# A nanobody against a TusA-related sulfurtransferase

Our target is a TusA-related sulfurtransferase from Gammaproteobacteria: MQHTPTETEITELLDASGLSCPLPLLKAKQALSQMAPGEVLKVIATDAGSVRDFRVYVDNSDHEMVDSFTEGECYIHIIRRGKVMQKGSKSLNA

Here is our starting nanobody, numbered sequentially along the chain: QVQLVESGGGSVQAGGSLRLSCAASGSIFSLIDMGWFRQAPGKEREGVAALSTVLDVTYYANSVKGRFTVSLDNAKNTVYLQMNSLKPEDTALYYCAASRGLALRTGDPDGVDYWGQGTQVTVSA

Folding the sequences together gives this model.
């Protein structure tokens, strides 16, 4: 079943297609660090490992996963930049 | 390919300290999670401590918090586990682990891409 695209306004686009993990995540982190809080990054990736990586990264950050879906050969991640880039130490199983 | 080589295991009395080392070689710049697991006789392999360079955080099992510290020496490509205030319950085979993804925070061995051979730690009462 085809995913219905989000209506969120995209501020920046990162085309990470063709790149192997961990490169899509590393480039997305770089892009987010240069964005203002509230701005929205769209990431296009083709490595399936990006799905876990972006989910884990966003869950352990102040960022918001606005949407995450597959479209054709691509994994699409829509991330809203949070107020801070990093969090402190955590227990395992967090 | 990545090779992980542990060292620093041994026998110590309760209350003592040991420092484990894990030297990484090969295609190591793709490793973004690194850490330590352990397996005691008759038990499942469990996560002990992990470090994520991308998230800039460390994770610890509740049973070792305050006693164990994981760290990375970038110049030597070596991950350490400093183990203080050791208890007989810490007796186990300790494995270095690494992942090309954000996969070690849960302590689940299924997320590990590369394992070391293991180094034995024995803590006597």
């Amino acid at each position: 079943m085809q995913h219905t695209p989000t209506e969120t306004e995209i501020t920046e686009l990162l085309d990470a297609s063709g790149l192997s993990c961990p490169l899509p995540l590393l480039k997305a982190k770089q892009a987010l660090s240069q964005m203002a809080p509230g701005e929205v990054l769209k990431v296009i990736a083709t490595d399936a490992g990006s799905v876990r990586d972006f989910r884990v990264y966003v869950d352990n950050s102040d960022h918001e996963m606005v949407d995450s879906f597959t479209e054709g050969e691509c994994y699409i991640h829509i991330i809203r930049r949070g107020k801070v880039m990093q969090k402190g130490s955590k227990s395992l199983n967090a | 390919q990545v090779q992980l080589v542990e060292s620093g295991g041994g026998s110590v009395q309760a209350g003592g300290s040991l420092r484990l080392s894990c030297a990484a070689s090969g295609s190591i710049f793709s490793l973004i999670d690194m850490g330590w697991f352990r397996q005691a006789p008759g038990k499942e392999r469990e996560g002990v401590a992990a470090l994520s360079t991308v998230l800039d955080v460390t994770y610890y099992a509740n049973s070792v918090k305050g006693r164990f510290t994981v760290s990375l020496d970038n110049a030597k490509n070596t991950v350490y586990l400093q183990m203080n205030s050791l208890k007989p319950e810490d007796t186990a085979l300790y494995y270095c682990a690494a992942s090309r993804g954000l996969a070690l925070r849960t302590g689940d061995p299924d997320g590990v891409d590369y394992w070391g051979q293991g180094t034995q730690v024995t803590v006597s009462a």

Every structure and every change in binding here comes from a computed prediction, not a measurement.

## The CDR loops against the target's helices and Pro22

We begin with three nanobody mutations at once, L55F, A103F and G107I, and get a large predicted loss. Binder Leu55 originally rests against target Tyr57 and Asn60, while binder Ala103 and Gly107 only graze the target. The candidate has no reliable placement, and we cannot tell which mutation is responsible.

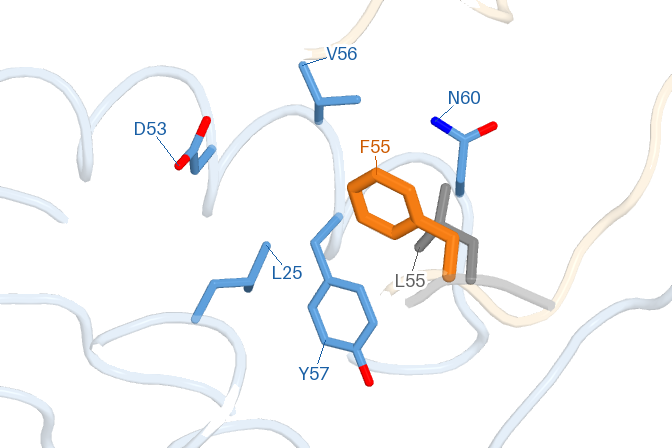
L55F near target Leu25, Asp53, Val56, Tyr57 and Asn60, with the old side chain gray, the new one orange and target residues blue. Throughout, dashed lines are the polar contacts of just the one model drawn; the text counts only contacts that most of the models share.

What about G107S alone? It ranks far below our baseline, still the starting design. The CDR3 glycine merely brushes target Leu92 and Asn93, yet with serine the whole binding position becomes uncertain. Such faint contacts do not explain the drop.

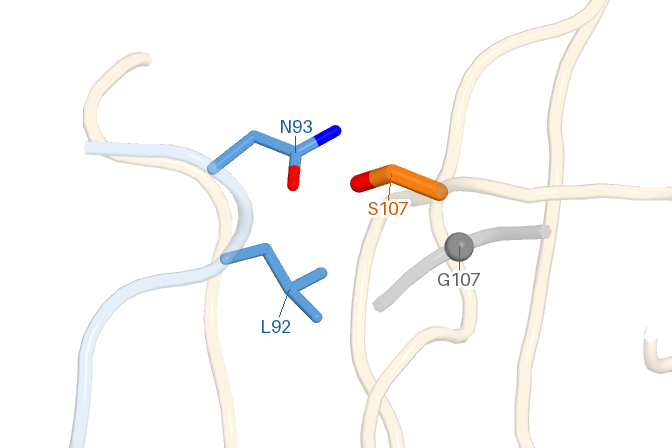
G107S beside target Leu92 and Asn93.

Over in CDR1, S30L is expected to help, and it becomes the baseline. Serine and leucine both lie against target Pro22, but leucine plausibly offers that ring a better nonpolar partner. Elsewhere, binder Arg100 gains packing against target Cys21, and binder Val54 lets go of target Leu25.

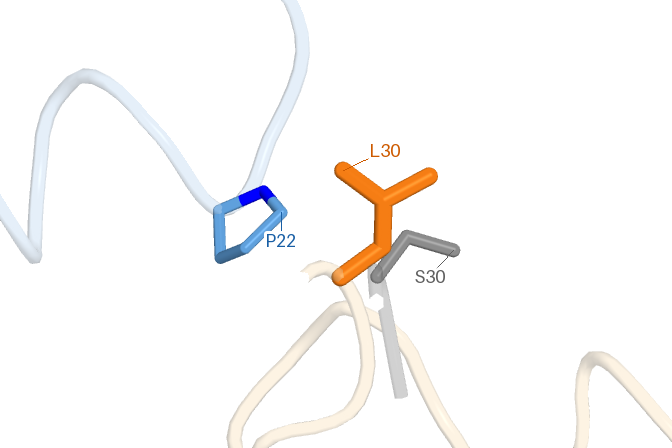
S30L beside target Pro22.

## CDR3 and the target's Asp53 helix

Next we combine Y59W, R100H and A103D, and the candidate is predicted to bind much more weakly. In the baseline, binder Arg100 lies against target Cys21 and hydrogen-bonds to its backbone, while the other two residues make only glancing contact. No dependable complex emerges afterward. Losing the arginine may matter, but we have not isolated it.

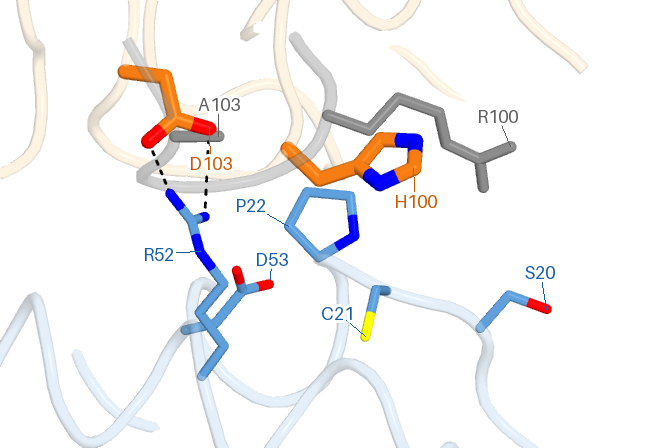
R100H and A103D with target Ser20, Cys21, Pro22, Arg52 and Asp53.

L102R is expected to hurt badly. Binder Leu102 nestles among target Leu25, Asp53, Val56 and Tyr57, with a backbone hydrogen bond to Asp53. Arginine leaves the docking unresolved, probably because a long, charged side chain suits this largely nonpolar patch poorly, even with an aspartate nearby.

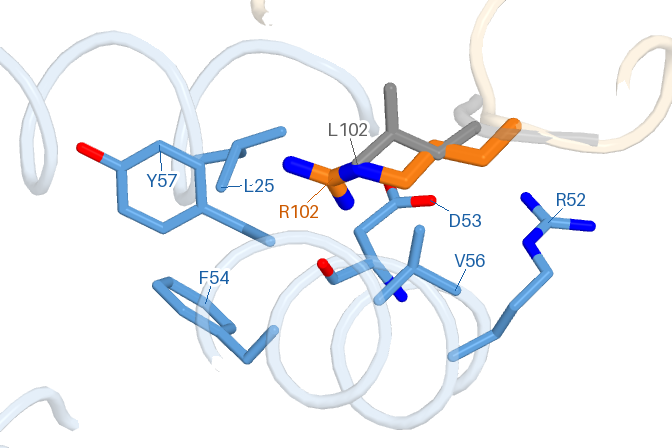
L102R laid onto the baseline's pose, with target Leu25, Asp53, Val56 and Tyr57.

Take the same position with L102Y: this too ranks far lower. Leucine's contacts again give way to an uncertain placement. Tyrosine is uncharged, so the two candidates together suggest that size and shape matter here as well.

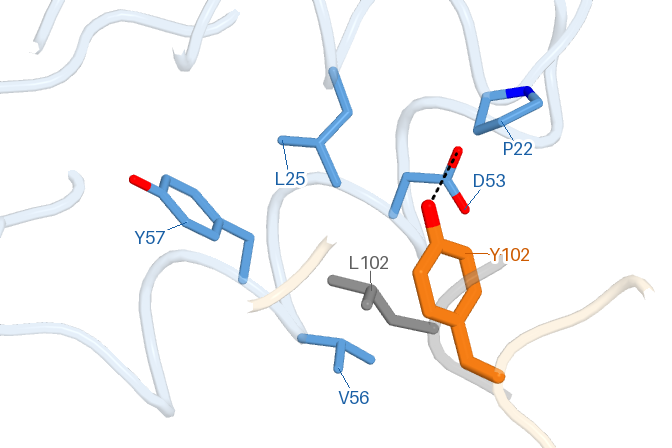
L102Y among target Pro22, Leu25, Asp53, Val56 and Tyr57.

## CDR2 and the target's C-terminal tail

Together, T58L, Y59L and L104F bring a large predicted loss. Of the original residues, only Tyr59 touches the target, faintly, at Asn60. Now binder Leu59 leans on target Leu92, while binder Leu58 and Phe104 skim the tail. Despite other new contacts, binder Arg100 loses its packing against target Cys21, which may contribute.

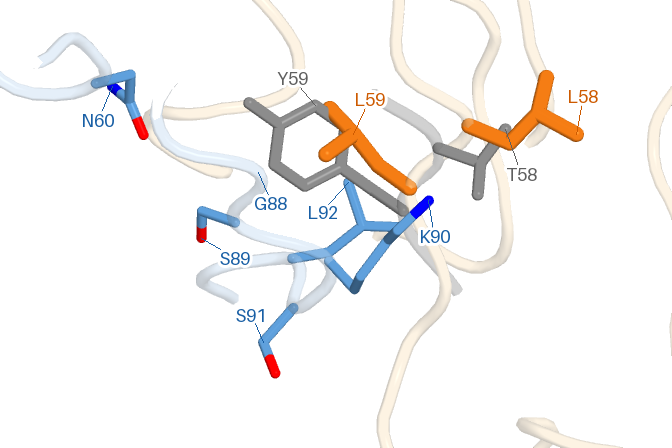
Y59L and T58L with target Asn60 and Gly88 through Leu92.

With D56H, the candidate ranks lower. Binder Asp56 has no consistent partner in this baseline, and histidine only just reaches target Gln86 and Lys87. Perhaps a negative charge is useful near this lysine-bearing tail.

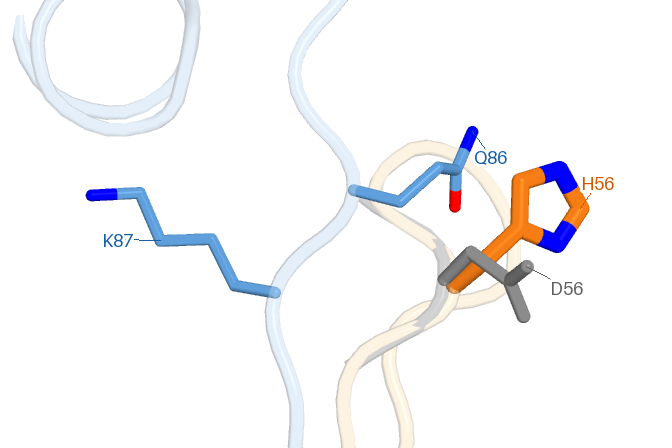
D56H near target Gln86 and Lys87.

## Around target Pro22, Asp53 and Tyr57

Back in CDR1, I32E is predicted to weaken binding greatly. Isoleucine sits against target Pro22; with glutamate, the nanobody has no convincing position. A likely reason is the cost of bringing a charge against a nonpolar ring.

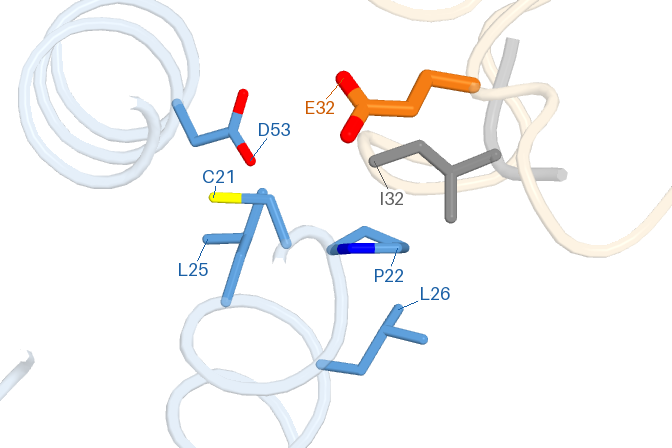
I32E with target Cys21, Pro22, Leu25, Leu26 and Asp53.

Our next candidate, G101L, ranks far lower. Binder Gly101 lightly touches target Arg52 and Asp53, and the leucine version cannot be placed with confidence. The loop may depend on glycine's small size or backbone freedom.

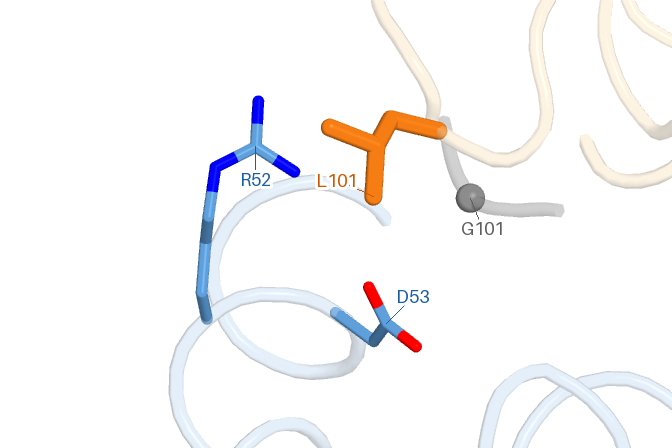
G101L beside target Arg52 and Asp53.

Now consider V57P, G101Y and G107S, which together are expected to hurt. Binder Tyr101 reaches target Cys21, Gly49 and Asp53, so a large residue can fit, though in a shifted pose. Meanwhile, binder Arg100 loses its hold on target Cys21, binder Val54 leaves target Tyr57, and the new proline lacks valine's contact with target Lys90. The gains apparently fail to cover those losses.

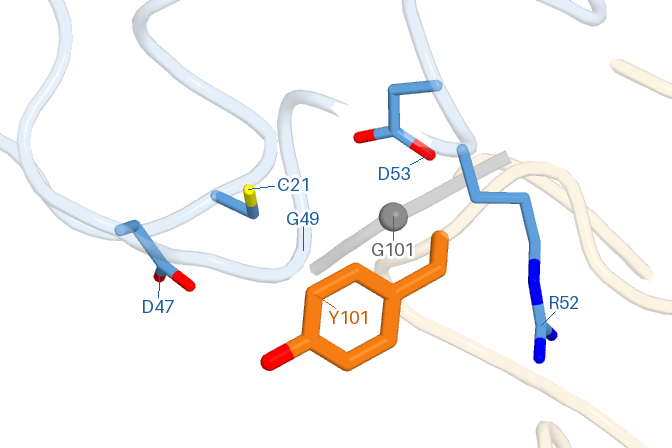
G101Y with target Cys21, Asp47, Gly49, Arg52 and Asp53.

For L55Q in CDR2, the predicted loss is large. Leucine's packing against target Tyr57 and Asn60 gives way to an ill-defined complex. Glutamine is similar in size but polar, so we infer that this spot prefers a hydrophobic side chain.

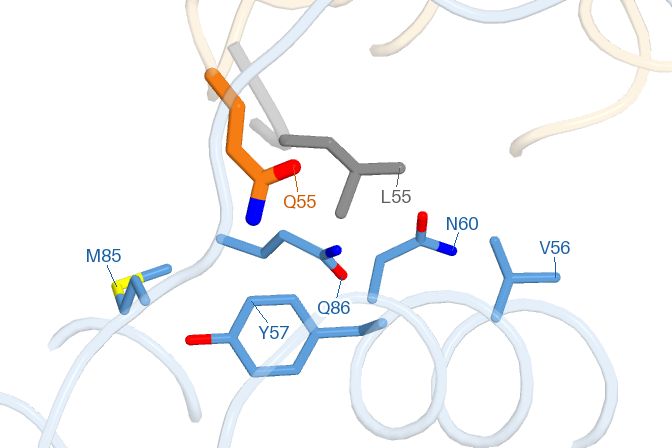
L55Q laid onto the baseline's pose, with target Val56, Tyr57 and Asn60.

And I32T? It is predicted to bind more weakly. Threonine keeps the contact with target Pro22, but binder Leu30 loses its own. Binder Arg100 also stops packing against target Cys21, and binder Leu102 drops its hydrogen bond to target Asp53, although new contacts form elsewhere. As with glutamate, a more polar residue seems a poor substitute for isoleucine.

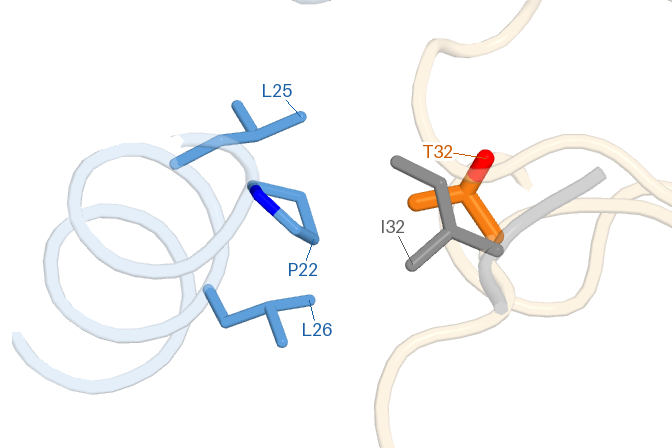
I32T near target Pro22, Leu25 and Leu26.

## The edge of CDR3 and the CDR2 face

We return to binder Gly107 with G107L, a predicted gain that we carry into the baseline. The nanobody shifts on the target, yet neither glycine nor leucine makes a lasting contact. The contacts cannot tell us why leucine ranks higher when serine, on an earlier baseline, ranks far lower.

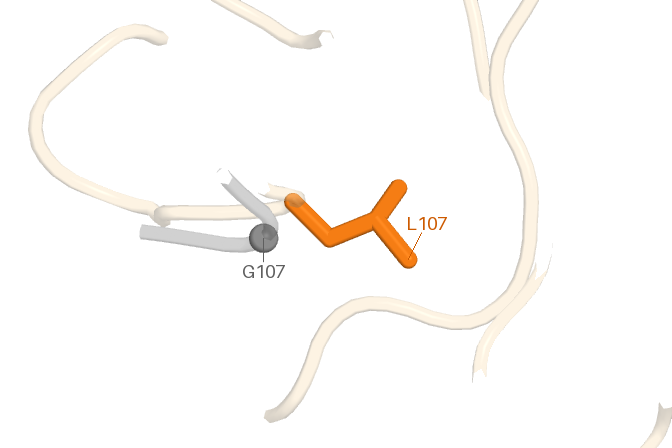
G107L, with the old binder laid onto the new pose and no target residue close enough to draw.

Adding L55F, R100L and G101N puts the candidate far below this baseline. We replace both the leucine against target Tyr57 and Asn60 and the arginine bonded to target Cys21, along with the neighboring glycine. No trustworthy pose remains, and we cannot separate their effects.

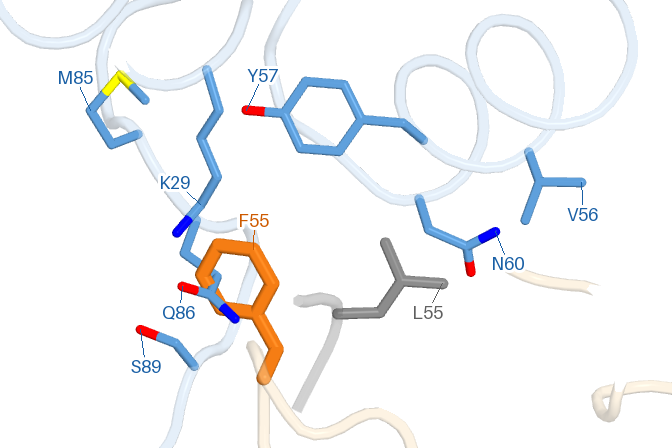
L55F laid onto the baseline's pose, with target Lys29, Val56, Tyr57 and Asn60.

D56Y is expected to hurt. Aspartate grazes target Gln86 and Ser89, whereas tyrosine presses against target Gln86 and Leu92, and binder Arg105 loses contact with target Val56. Histidine also ranks lower here, so aspartate's charge or compactness may be worth more than extra packing.

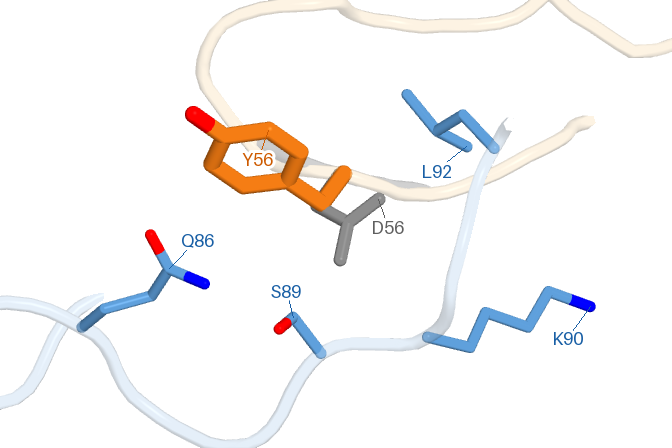
D56Y with target Gln86, Ser89, Lys90 and Leu92.

With I28V, M34L and L55I, the nanobody is predicted to bind more tightly, and all three join the baseline. Neither CDR1 position touches the target consistently, before or after. Binder Ile55 keeps leucine's partners, target Tyr57 and Asn60, while binder Asp56 gains hydrogen bonds to target Ser89 and the backbone of Lys90. CDR2 may sit better, but no single mutation can take the credit.

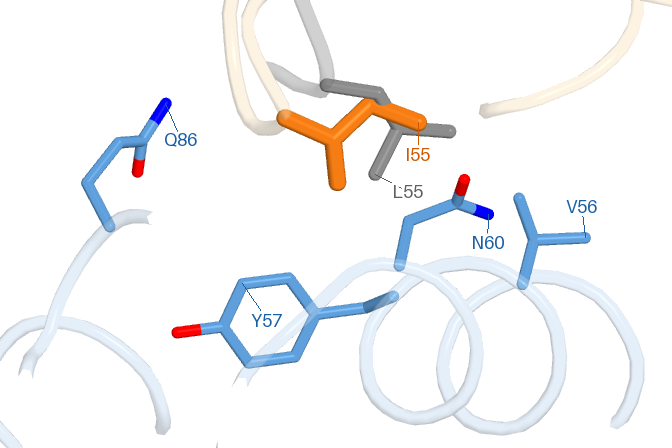
L55I beside target Val56, Tyr57, Asn60 and Gln86.

Pair V54F with G111A, and the candidate ranks higher, so we keep both. Where binder Val54 rests only on target Lys29, phenylalanine spans target Leu25, Leu26, Lys29 and Tyr57 and makes a backbone hydrogen bond to Lys29. The pose moves: binder Ala103 settles against target Arg52, and binder Asp56 gives up its recent hydrogen bonds. Covering that hydrophobic surface plausibly helps, although binder Ala111, which like the glycine has no regular target contact, could act indirectly.

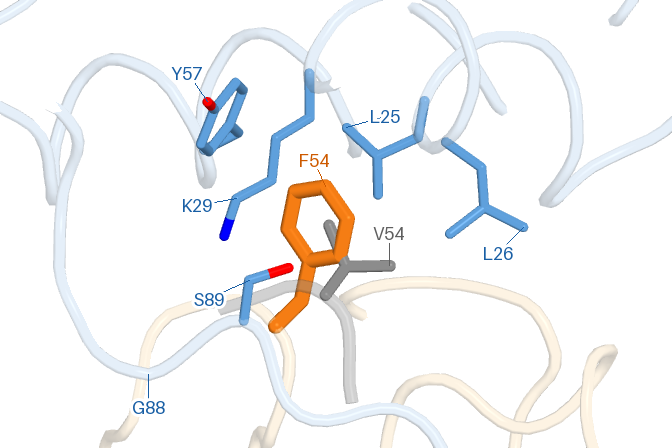
V54F with target Leu25, Leu26, Lys29 and Tyr57.

## The interface as a whole

That candidate is our best overall. It carries I28V, S30L, M34L, V54F, L55I, G107L and G111A, ranks far above the start, and has a confidently predicted interface.

Here is its sequence: QVQLVESGGGSVQAGGSLRLSCAASGSVFLLIDLGWFRQAPGKEREGVAALSTFIDVTYYANSVKGRFTVSLDNAKNTVYLQMNSLKPEDTALYYCAASRGLALRTLDPDAVDYWGQGTQVTVSA

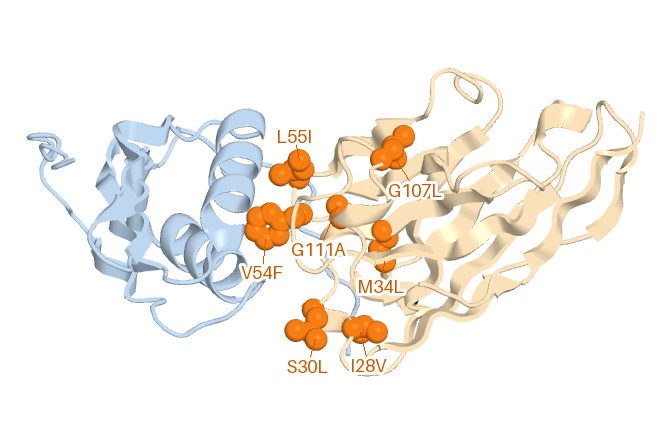
The whole final complex, with the target pale blue, the binder pale orange and side chains that differ from the start as orange spheres.

So what does this target want? The predictions favor well-fitted hydrophobic side chains on the helical surface around target Leu25, Val56 and Tyr57. On the binder, that means leucine at 102, isoleucine or leucine at 55, and probably phenylalanine at 54. Around target Pro22, they favor nonpolar binder Leu30 and Ile32, with binder Arg100 hydrogen-bonding to the backbone of target Cys21.

They also favor keeping binder Gly101 and Asp56, and placing leucine at binder position 107, for reasons the contacts leave open. The target's tail changes partners between the starting and final models, so it looks like a less dependable anchor.

As for what to avoid on the binder, the predictions argue against polar replacements at 32 and 55, arginine or tyrosine at 102, serine at 107, and added bulk at 56 or 101, even when it creates new contacts.